# Minibinder design against a bacterial DUF411 domain-containing protein

The target is a DUF411 domain-containing protein from bacteria.

Target sequence: MLVALHASSACQCCHLWARRMEEAGFRIETTFAQDIGAVKREFGVPTALQSCHTALVEGYVVEGHVPASALVRLLTERPSVKGLAVPGMPGGSPGMESAPAEPFDVIAFTTEGATHVFA

Starting binder: GISADEWFELMNAYYDAKAKGKLEEFLKKSKLSEKEIKRLIELNKISYEGMRKMQKEGEYSEEEDDRLYDIALELMKLIVKALQ

This is the structural model for those sequences.
């Protein structure tokens, strides 16, 4: 299943996240955006939920260091949401394993900006 | 610990210094040794050149992807150390 990854060319952790998704069976196609902020605005990523990279998978927006298990669940359940986000860059999240692990939530968001904890 | 929002801010500061050509000056303020700073700068160059090659060719070599992953992993360890 194809994950269309959008990132700044300066983003190092995006490669590490992409590898975790590939290990889970996803195919990654990366586009380096000159203005990643414009991509996030186009895809409707709420400012409060933003991270370093933005992906599209089967019509869903996937923002930041979302675990592969959450992505699999998203694509299995197909909820009526715009996408998932892991805000910021939590230590221990996929691609941030070099930083000490901290608990984090995976947040679902709608086009209207409503949010809830997905995982 | 460092929160998710704090990591995001620290990483953005790192990327900003890199984009402005001030990465070495930025890293000298960190706890990295001179040897670690030189290594980090070298890895950045290798990573950039590798990504440009992959993007230009449009082809995805498993061997090249593994090499770039190993570089990204070492680079990220140094970045995390620098920002703590």
């Amino acid at each position: 299943m194809l994950v269309a990854l959008h990132a700044s060319s300066a983003c190092q952790c995006c490669h590490l996240w992409a590898r975790r998704m590939e290990e889970a069976g996803f195919r990654i196609e990366t586009t380096f955006a000159q203005d990643i902020g414009a991509v996030k605005r186009e895809f409707g990523v709420p400012t409060a939920l933003q991270s370093c990279h933005t992906a599209l998978v089967e019509g869903y927006v996937v923002e930041g260091h979302v675990p592969a298990s959450a992505l699999v669940r998203l694509l299995t359940e197909r909820p009526s949401v715009k996408g998932l986000a892991v805000p910021g860059m939590p230590g221990g999240s996929p691609g941030m394993e070099s930083a000490p692990a901290e608990p984090f939530d995976v947040i679902a968001f709608t086009t209207e900006g409503a949010t809830h904890v997905f995982a | 610990g460092i929160s998710a929002d704090e990591w995001f801010e620290l990483m953005n500061a790192y990327y900003d210094a890199k984009a402005k050509g001030k990465l070495e000056e930025f890293l000298k303020k960190s706890k990295l040794s001179e040897k670690e700073i030189k290594r980090l700068i070298e890895l950045n160059k290798i990573s950039y050149e590798g990504m440009r090659k992959m993007q230009k060719e449009g082809e995805y070599s498993e061997e090249e992807d593994d090499r770039l992953y190993d570089i990204a992993l070492e680079l990220m360890k140094l970045i995390v150390k620098a920002l703590q």

Every structure and every effect on binding described here is computed, not measured in an experiment.

## Binder helix 1 and the target's loops

Step 1 examines Y15M, which is predicted to enhance binding. Tyr15, in binder helix 1, packs on the target's Ala10 and Cys11 and hydrogen bonds to the backbone of Gln12. Methionine keeps the packing without that bond. Binder Lys18 gains a hydrogen bond to the Ala10 backbone, while binder Asp65 loses one to the target's Arg19. A slimmer, flexible side chain may let the helix settle better against this loop. The edit is kept.

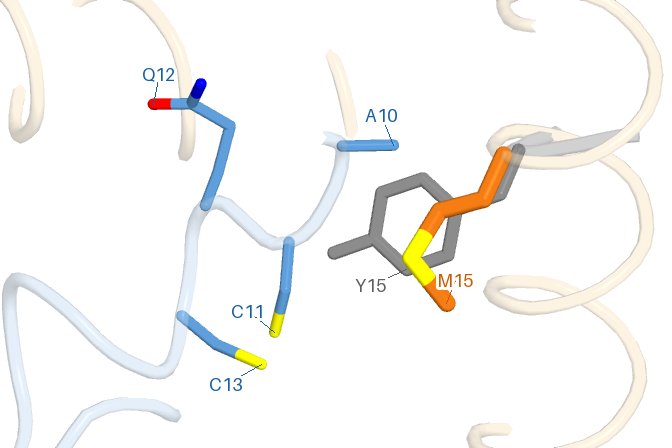
Y15M beside the target's Ala10, Cys11, Gln12 and Cys13, with the old side chain gray, the new one orange and target residues blue. In every panel, a dashed line is a polar contact in that particular model; the text follows the consensus of the predictions, so the two can differ.

For the F8M variant in step 2, predicted affinity falls sharply relative to the best design so far. Binder Phe8 lies against the target's Gln50, Ser51, Cys52, Gly88 and Met89, whereas methionine only grazes Met89 and Pro90. Binder Ala4 also loses its packing on Gly88 and Met89 and its backbone hydrogen bond with Met89. New contacts with the target's Ser9 and Gln12 do not compensate. The ring appears to seat this end of the helix, and Phe8 stays.

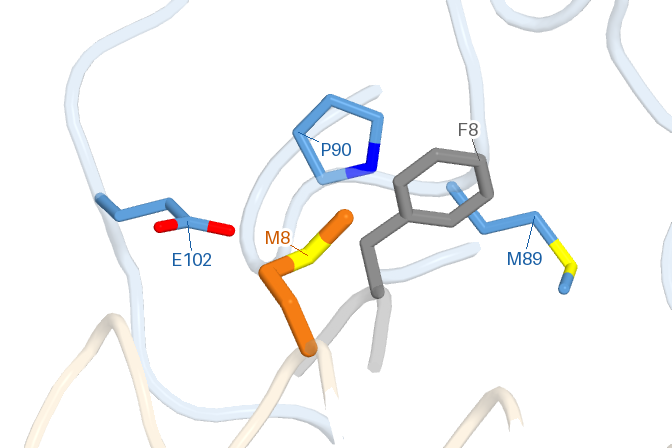
F8M with the target's Met89, Pro90 and Glu102, the old binder laid onto the new pose.

## Around the target's His15 and Met89

In step 3, M51Y produces tighter predicted binding. Met51, in binder helix 3, touches the target's His15 and Phe32. Tyrosine packs on His15, and the neighboring binder Arg52 now rests on Phe32. A flat aromatic ring plausibly makes a better partner for the histidine ring. Tyr51 joins Met15 in the best design so far.

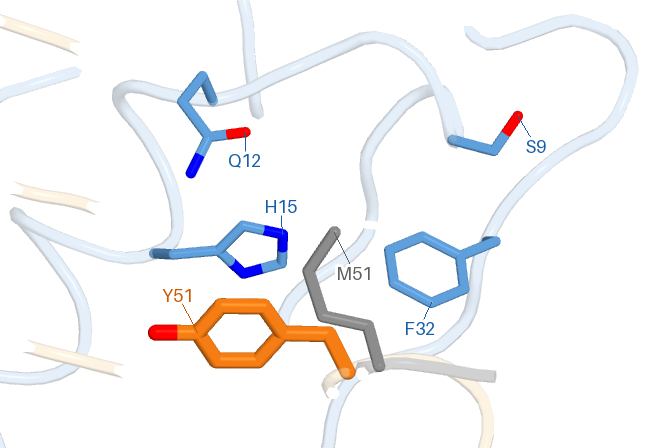
M51Y with the target's Ser9, Gln12, His15 and Phe32.

Carrying Y51W+L73K in step 4, the binder is expected to attach less firmly. Tryptophan still packs on the target's His15, and position 73 in binder helix 4 only brushes the target's Leu16 and Ser98 as either leucine or lysine. Binder Ala72 even gains contact with Leu16. These contacts do not explain the loss, and neither edit can be singled out. Both are dropped.

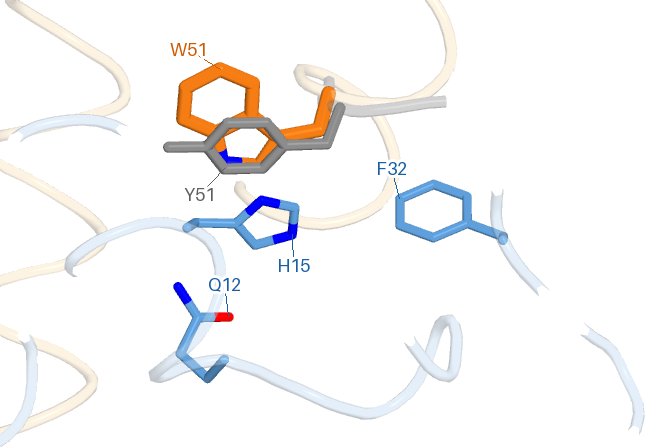
Y51W with the target's Gln12, His15 and Phe32.

With M11K+Y48S in step 5, binding is expected to decrease greatly. Lysine in binder helix 1 still touches the target's Met89, but brings a charge to a nonpolar contact. Serine in helix 3 gives up the packing of Tyr48 on the target's Ser9, and binder Ala4 loses touch with the target's Gly88. Either edit could be responsible, and neither is kept.

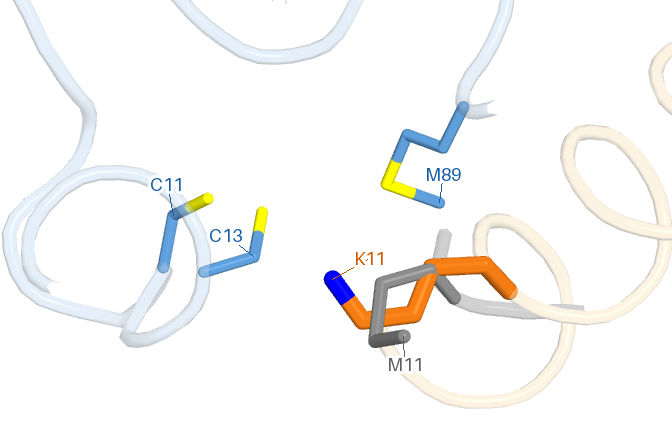
M11K with the target's Cys11, Cys13 and Met89.

The model says that A4Y, in step 6, severely weakens the interface. Binder Ala4 nestles against the target's Gly88, Met89 and Pro90, with backbone hydrogen bonds to Met89 and Glu102. Tyrosine retains only a glancing contact with Glu102, and binder Phe8 loses the target's Cys52. There is probably no room for a ring where helix and loop approach so closely. Ala4 stays.

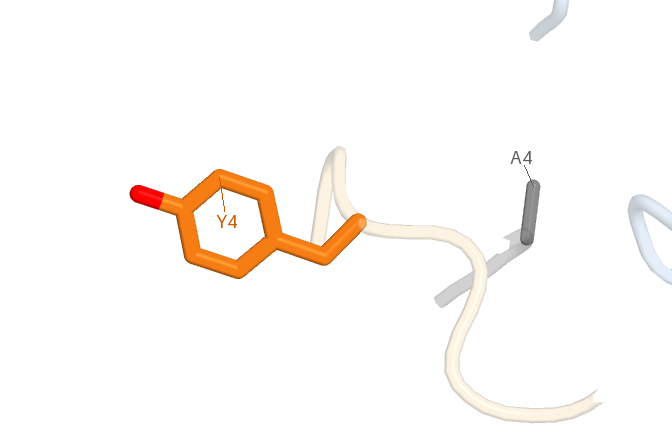
A4Y with the old binder laid onto the new pose and no target residue close enough to be drawn.

Step 7 examines Y51S, and predicted binding is greatly diminished. Serine scarcely reaches the target's His15, and binder Arg52 comes off the target's Phe32, although binder Ala72 gains contact with the target's Leu16. This supports the idea that position 51 needs enough bulk to cover His15. Tyr51 is retained.

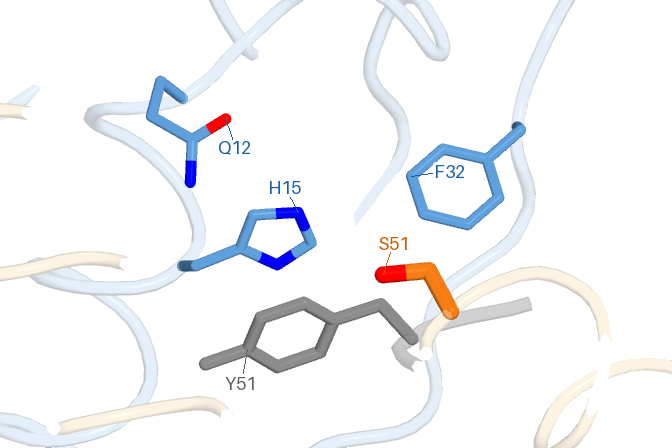
Y51S with the target's Gln12, His15 and Phe32.

## Binder helix 4 and the target's helix

For Y69K in step 8, predicted affinity drops steeply. Tyr69, in binder helix 4, lies across the target's Leu16 and Arg19. Lysine keeps contact with Arg19, adds a backbone hydrogen bond with it and forms a salt bridge with the target's Glu22. However, it leaves Leu16, and binder Asp66 loses its salt bridge with Arg19. The new polar contacts seem a poor trade for the ring's packing and the existing ion pair. The edit is discarded.

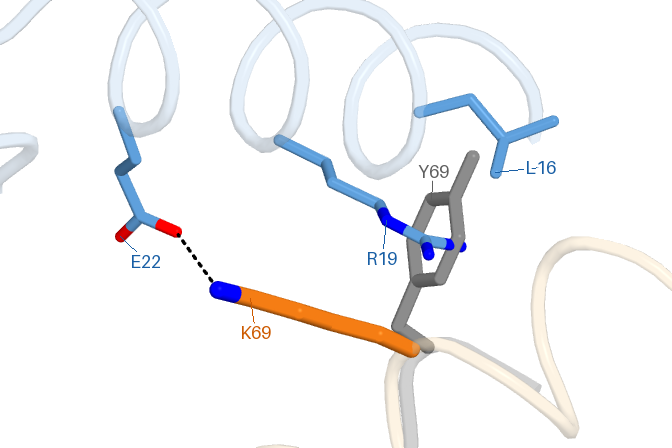
Y69K with the target's Leu16, Arg19 and Glu22.

In step 9, A4W+Y69D yields much weaker predicted binding. The model cannot place this binder with confidence, so its new contacts are unknown. The pair puts a large ring at the close approach to the target's Gly88–Pro90 loop and removes the ring lying on Leu16 and Arg19. Both positions have proved sensitive alone, but their shares here cannot be separated. Neither edit is kept.

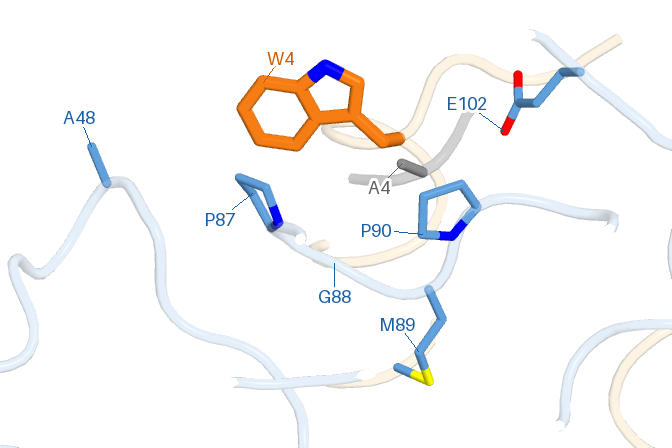
A4W with the target's Pro87, Gly88, Met89, Pro90 and Glu102.

With D65L+A72R in step 10, the binder is predicted to hold the target less firmly. In helix 4, Leu65 removes a negative charge near the target's Glu22 and packs on Arg19, while Arg72 reaches the target's His15 and Leu16, a patch that alanine hardly touches. Binder Glu62 gains a salt bridge with Arg19. However, binder Arg52 and Gln55 both lose the target's Phe32, so the local gains may come at the expense of helix 3's fit. The pair is set aside.

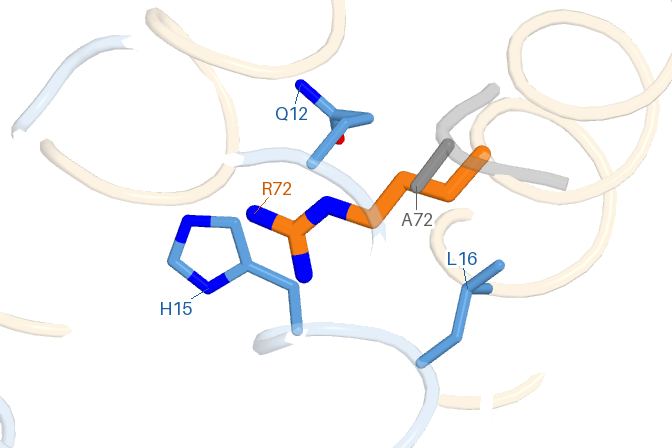
A72R with the target's Gln12, His15 and Leu16.

## The target's loops and strands

For F8Y in step 11, binding is expected to stay about level with the best design so far. Tyrosine keeps the packing of binder Phe8 on the target's Gln50, Ser51, Cys52, Gly88 and Met89, and adds a hydrogen bond to the Ser51 backbone. The ring seems to be what counts, perhaps because the hydroxyl only trades a bond with water for one with protein. Phe8 remains.

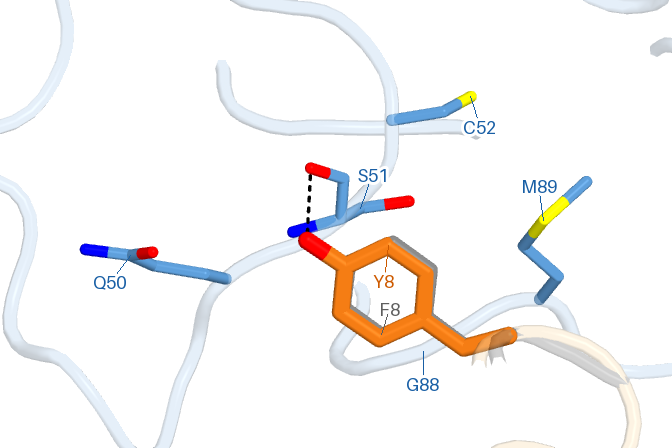
F8Y with the target's Gln50, Ser51, Cys52, Gly88 and Met89.

In step 12, the model says R52G leaves the interface about as strong as before. Glycine gives up most of the packing of binder Arg52 on the target's Phe32, so that contact appears dispensable. This suggests that steps 3 and 7 owe more to the side chain at position 51 than to its neighbor. The edit is not adopted.

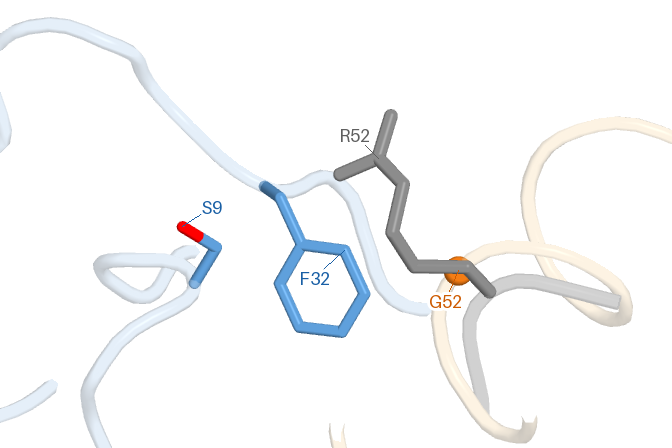
R52G with the target's Ser9 and Phe32.

Step 13 examines S3R, which leaves predicted binding essentially unaffected. In the loop before binder helix 1, serine and arginine alike only skim the target's Glu102. No salt bridge forms despite the opposite charges. Ser3 stays.

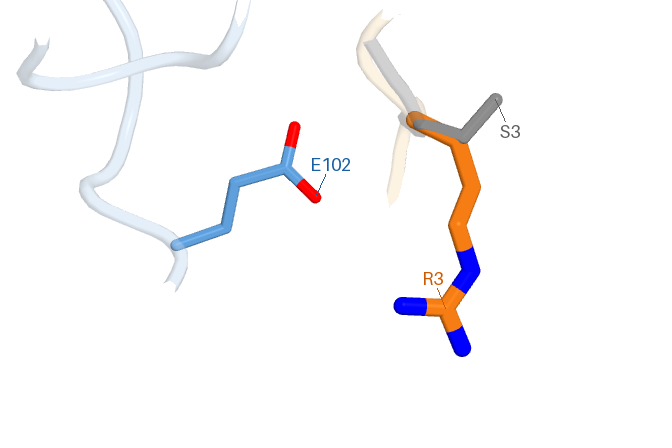
S3R with the target's Glu102.

For A4I in step 14, predicted affinity falls a long way. Isoleucine packs on the target's Pro90 and Glu102, but loses alanine's contacts with Gly88 and Met89 and its backbone hydrogen bonds. Binder Phe8 again loses the target's Cys52. As with tyrosine, extra bulk seems to hold the helix away from the loop, even when it is purely nonpolar. The edit is dropped.

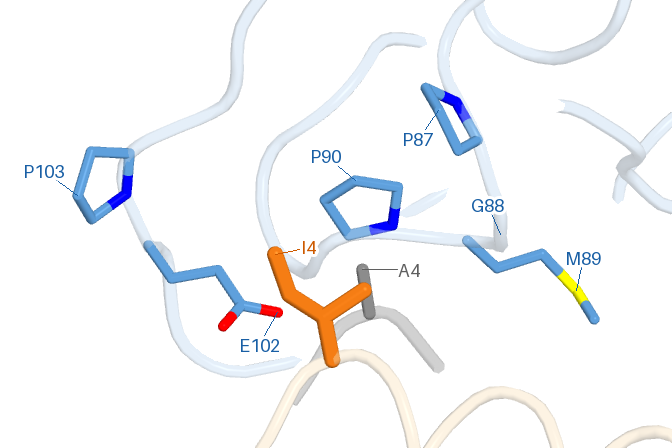
A4I with the target's Pro87, Gly88, Met89, Pro90 and Glu102.

What Q55E+V80I produces in step 15 is tighter predicted binding. In binder helix 3, Gln55 hydrogen bonds to the backbone of the target's Thr30 and packs on Phe32. Glutamate instead bonds to the Phe32 backbone and packs on both Thr31 and Phe32. In helix 4, Ile80 keeps valine's contacts with the target's Ser98 and Ala99, and binder Leu73 gains packing on the target's Leu16. The carboxylate may suit an exposed backbone NH on the strand, and isoleucine may fill its space better, but the credit cannot be divided. Both edits are carried forward.

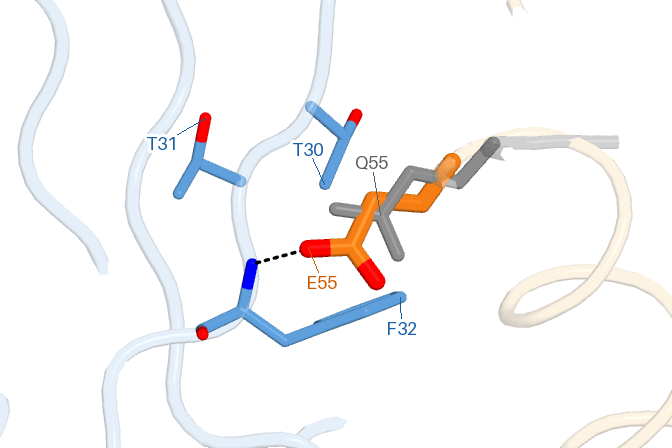
Q55E with the target's Thr30, Thr31 and Phe32.

## Packing at the target's Met89 and Leu16

Carrying F8K in step 16, the binder is expected to attach less firmly. Lysine hydrogen bonds to the backbone of the target's Gln50 and still packs on Ser51, Gly88 and Met89, but loses Cys52. Binder Lys18 also loses its bond to the target's Ala10. Lysine preserves more of the site than methionine does, which may explain its milder penalty, yet neither flexible chain matches a ring. Phe8 stays.

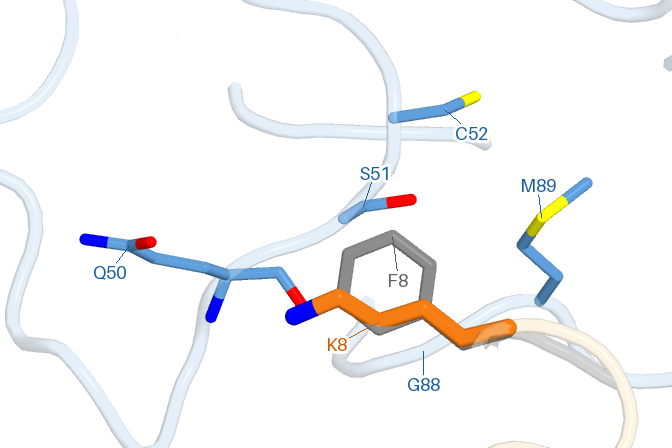
F8K with the target's Gln50, Ser51, Cys52, Gly88 and Met89.

With M11L+K77E in step 17, binding is expected to decrease. Binder Leu11 keeps the contact with the target's Met89 and adds Met96, while position 77 in helix 4 only grazes the target's Ser98 with either charge. Elsewhere, binder Met76 gains the target's Gln12 and binder Tyr48 loses the target's Ser9. The contacts offer no clear cause, and both edits are dropped.

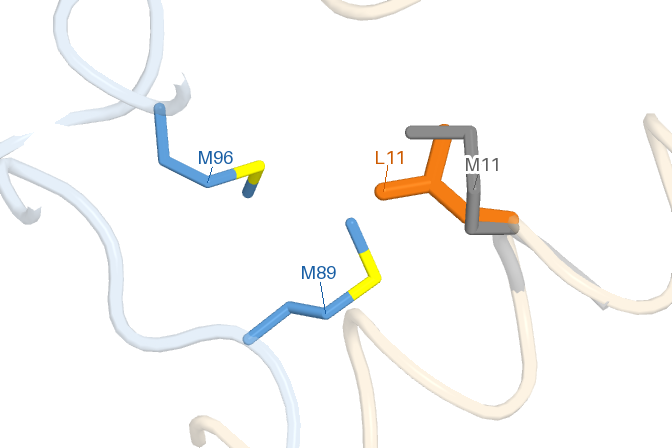
M11L with the target's Met89 and Met96.

In step 18, the model says S47A+L73A weakens the interface. Alanine at 47, in binder helix 3, loses serine's hydrogen bond to the target's Gln12. Alanine at 73 is too short to maintain leucine's packing on the target's Leu16. Either loss could matter, and neither edit is kept.

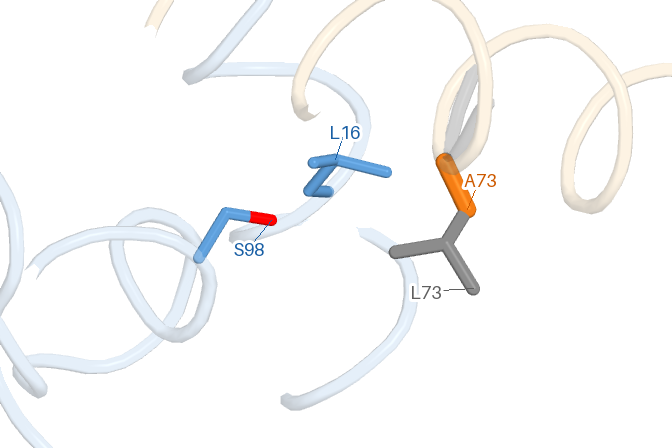
L73A with the target's Leu16 and Ser98.

Step 19 examines W7R, and predicted binding is strongly diminished. Trp7, in binder helix 1, covers the target's Met89, Met96 and Ala99. Arginine keeps Met89 and Ala99, hydrogen bonds to the Met89 backbone and forms a salt bridge with Glu102, but loses Met96. Polar gains again appear unable to replace a broad ring on a nonpolar patch. Trp7 is retained.

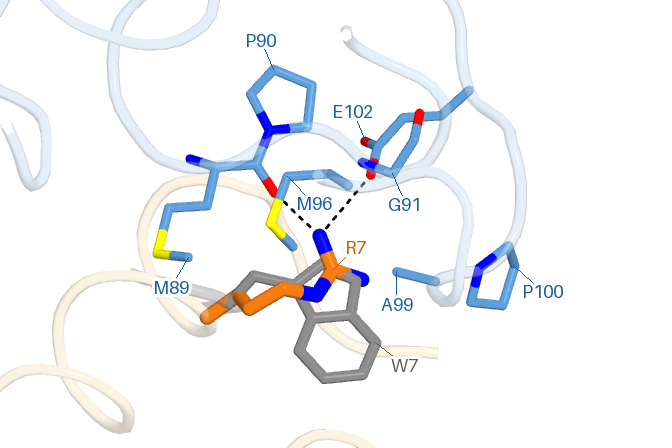
W7R with the target's Met89, Met96, Ala99 and Glu102.

## What the target favors

The best design overall comes from step 15 and carries Y15M+M51Y+Q55E+V80I. Its modelled interface is confident, and its predicted binding is far better than that of the starting design.

Final binder: GISADEWFELMNAYMDAKAKGKLEEFLKKSKLSEKEIKRLIELNKISYEGYRKMEKEGEYSEEEDDRLYDIALELMKLIIKALQ

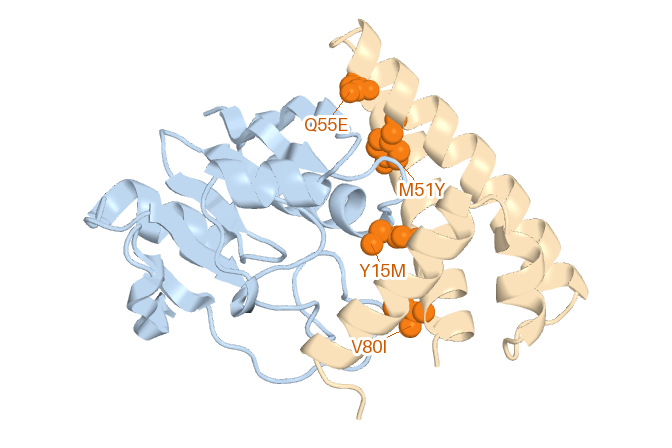
The whole final complex, with the target pale blue, the binder pale orange and the side chains that differ from the start as orange spheres.

In binder helix 1, the predictions favor a small residue at position 4, where alanine allows backbone hydrogen bonding with the target's Met89. They favor tryptophan at 7 over the target's methionines, phenylalanine or tyrosine at 8 between its Gln50–Cys52 and Gly88–Met89 loops, and methionine over tyrosine at 15.

In helices 3 and 4, they favor tyrosine at 51 against the target's His15 and tyrosine at 69 across its Leu16 and Arg19. Glu55 and Ile80 are supported only as a pair. Binder Met11, Ser47, Tyr48 and Leu73 are reasonable to keep, though each is changed only alongside another edit. Positions 3 and 52 tolerate the substitutions tried.

The predictions argue against adding bulk at position 4 and against replacing the rings at 7, 8, 51 or 69 with small or flexible side chains, even when the replacement brings a new hydrogen bond or salt bridge.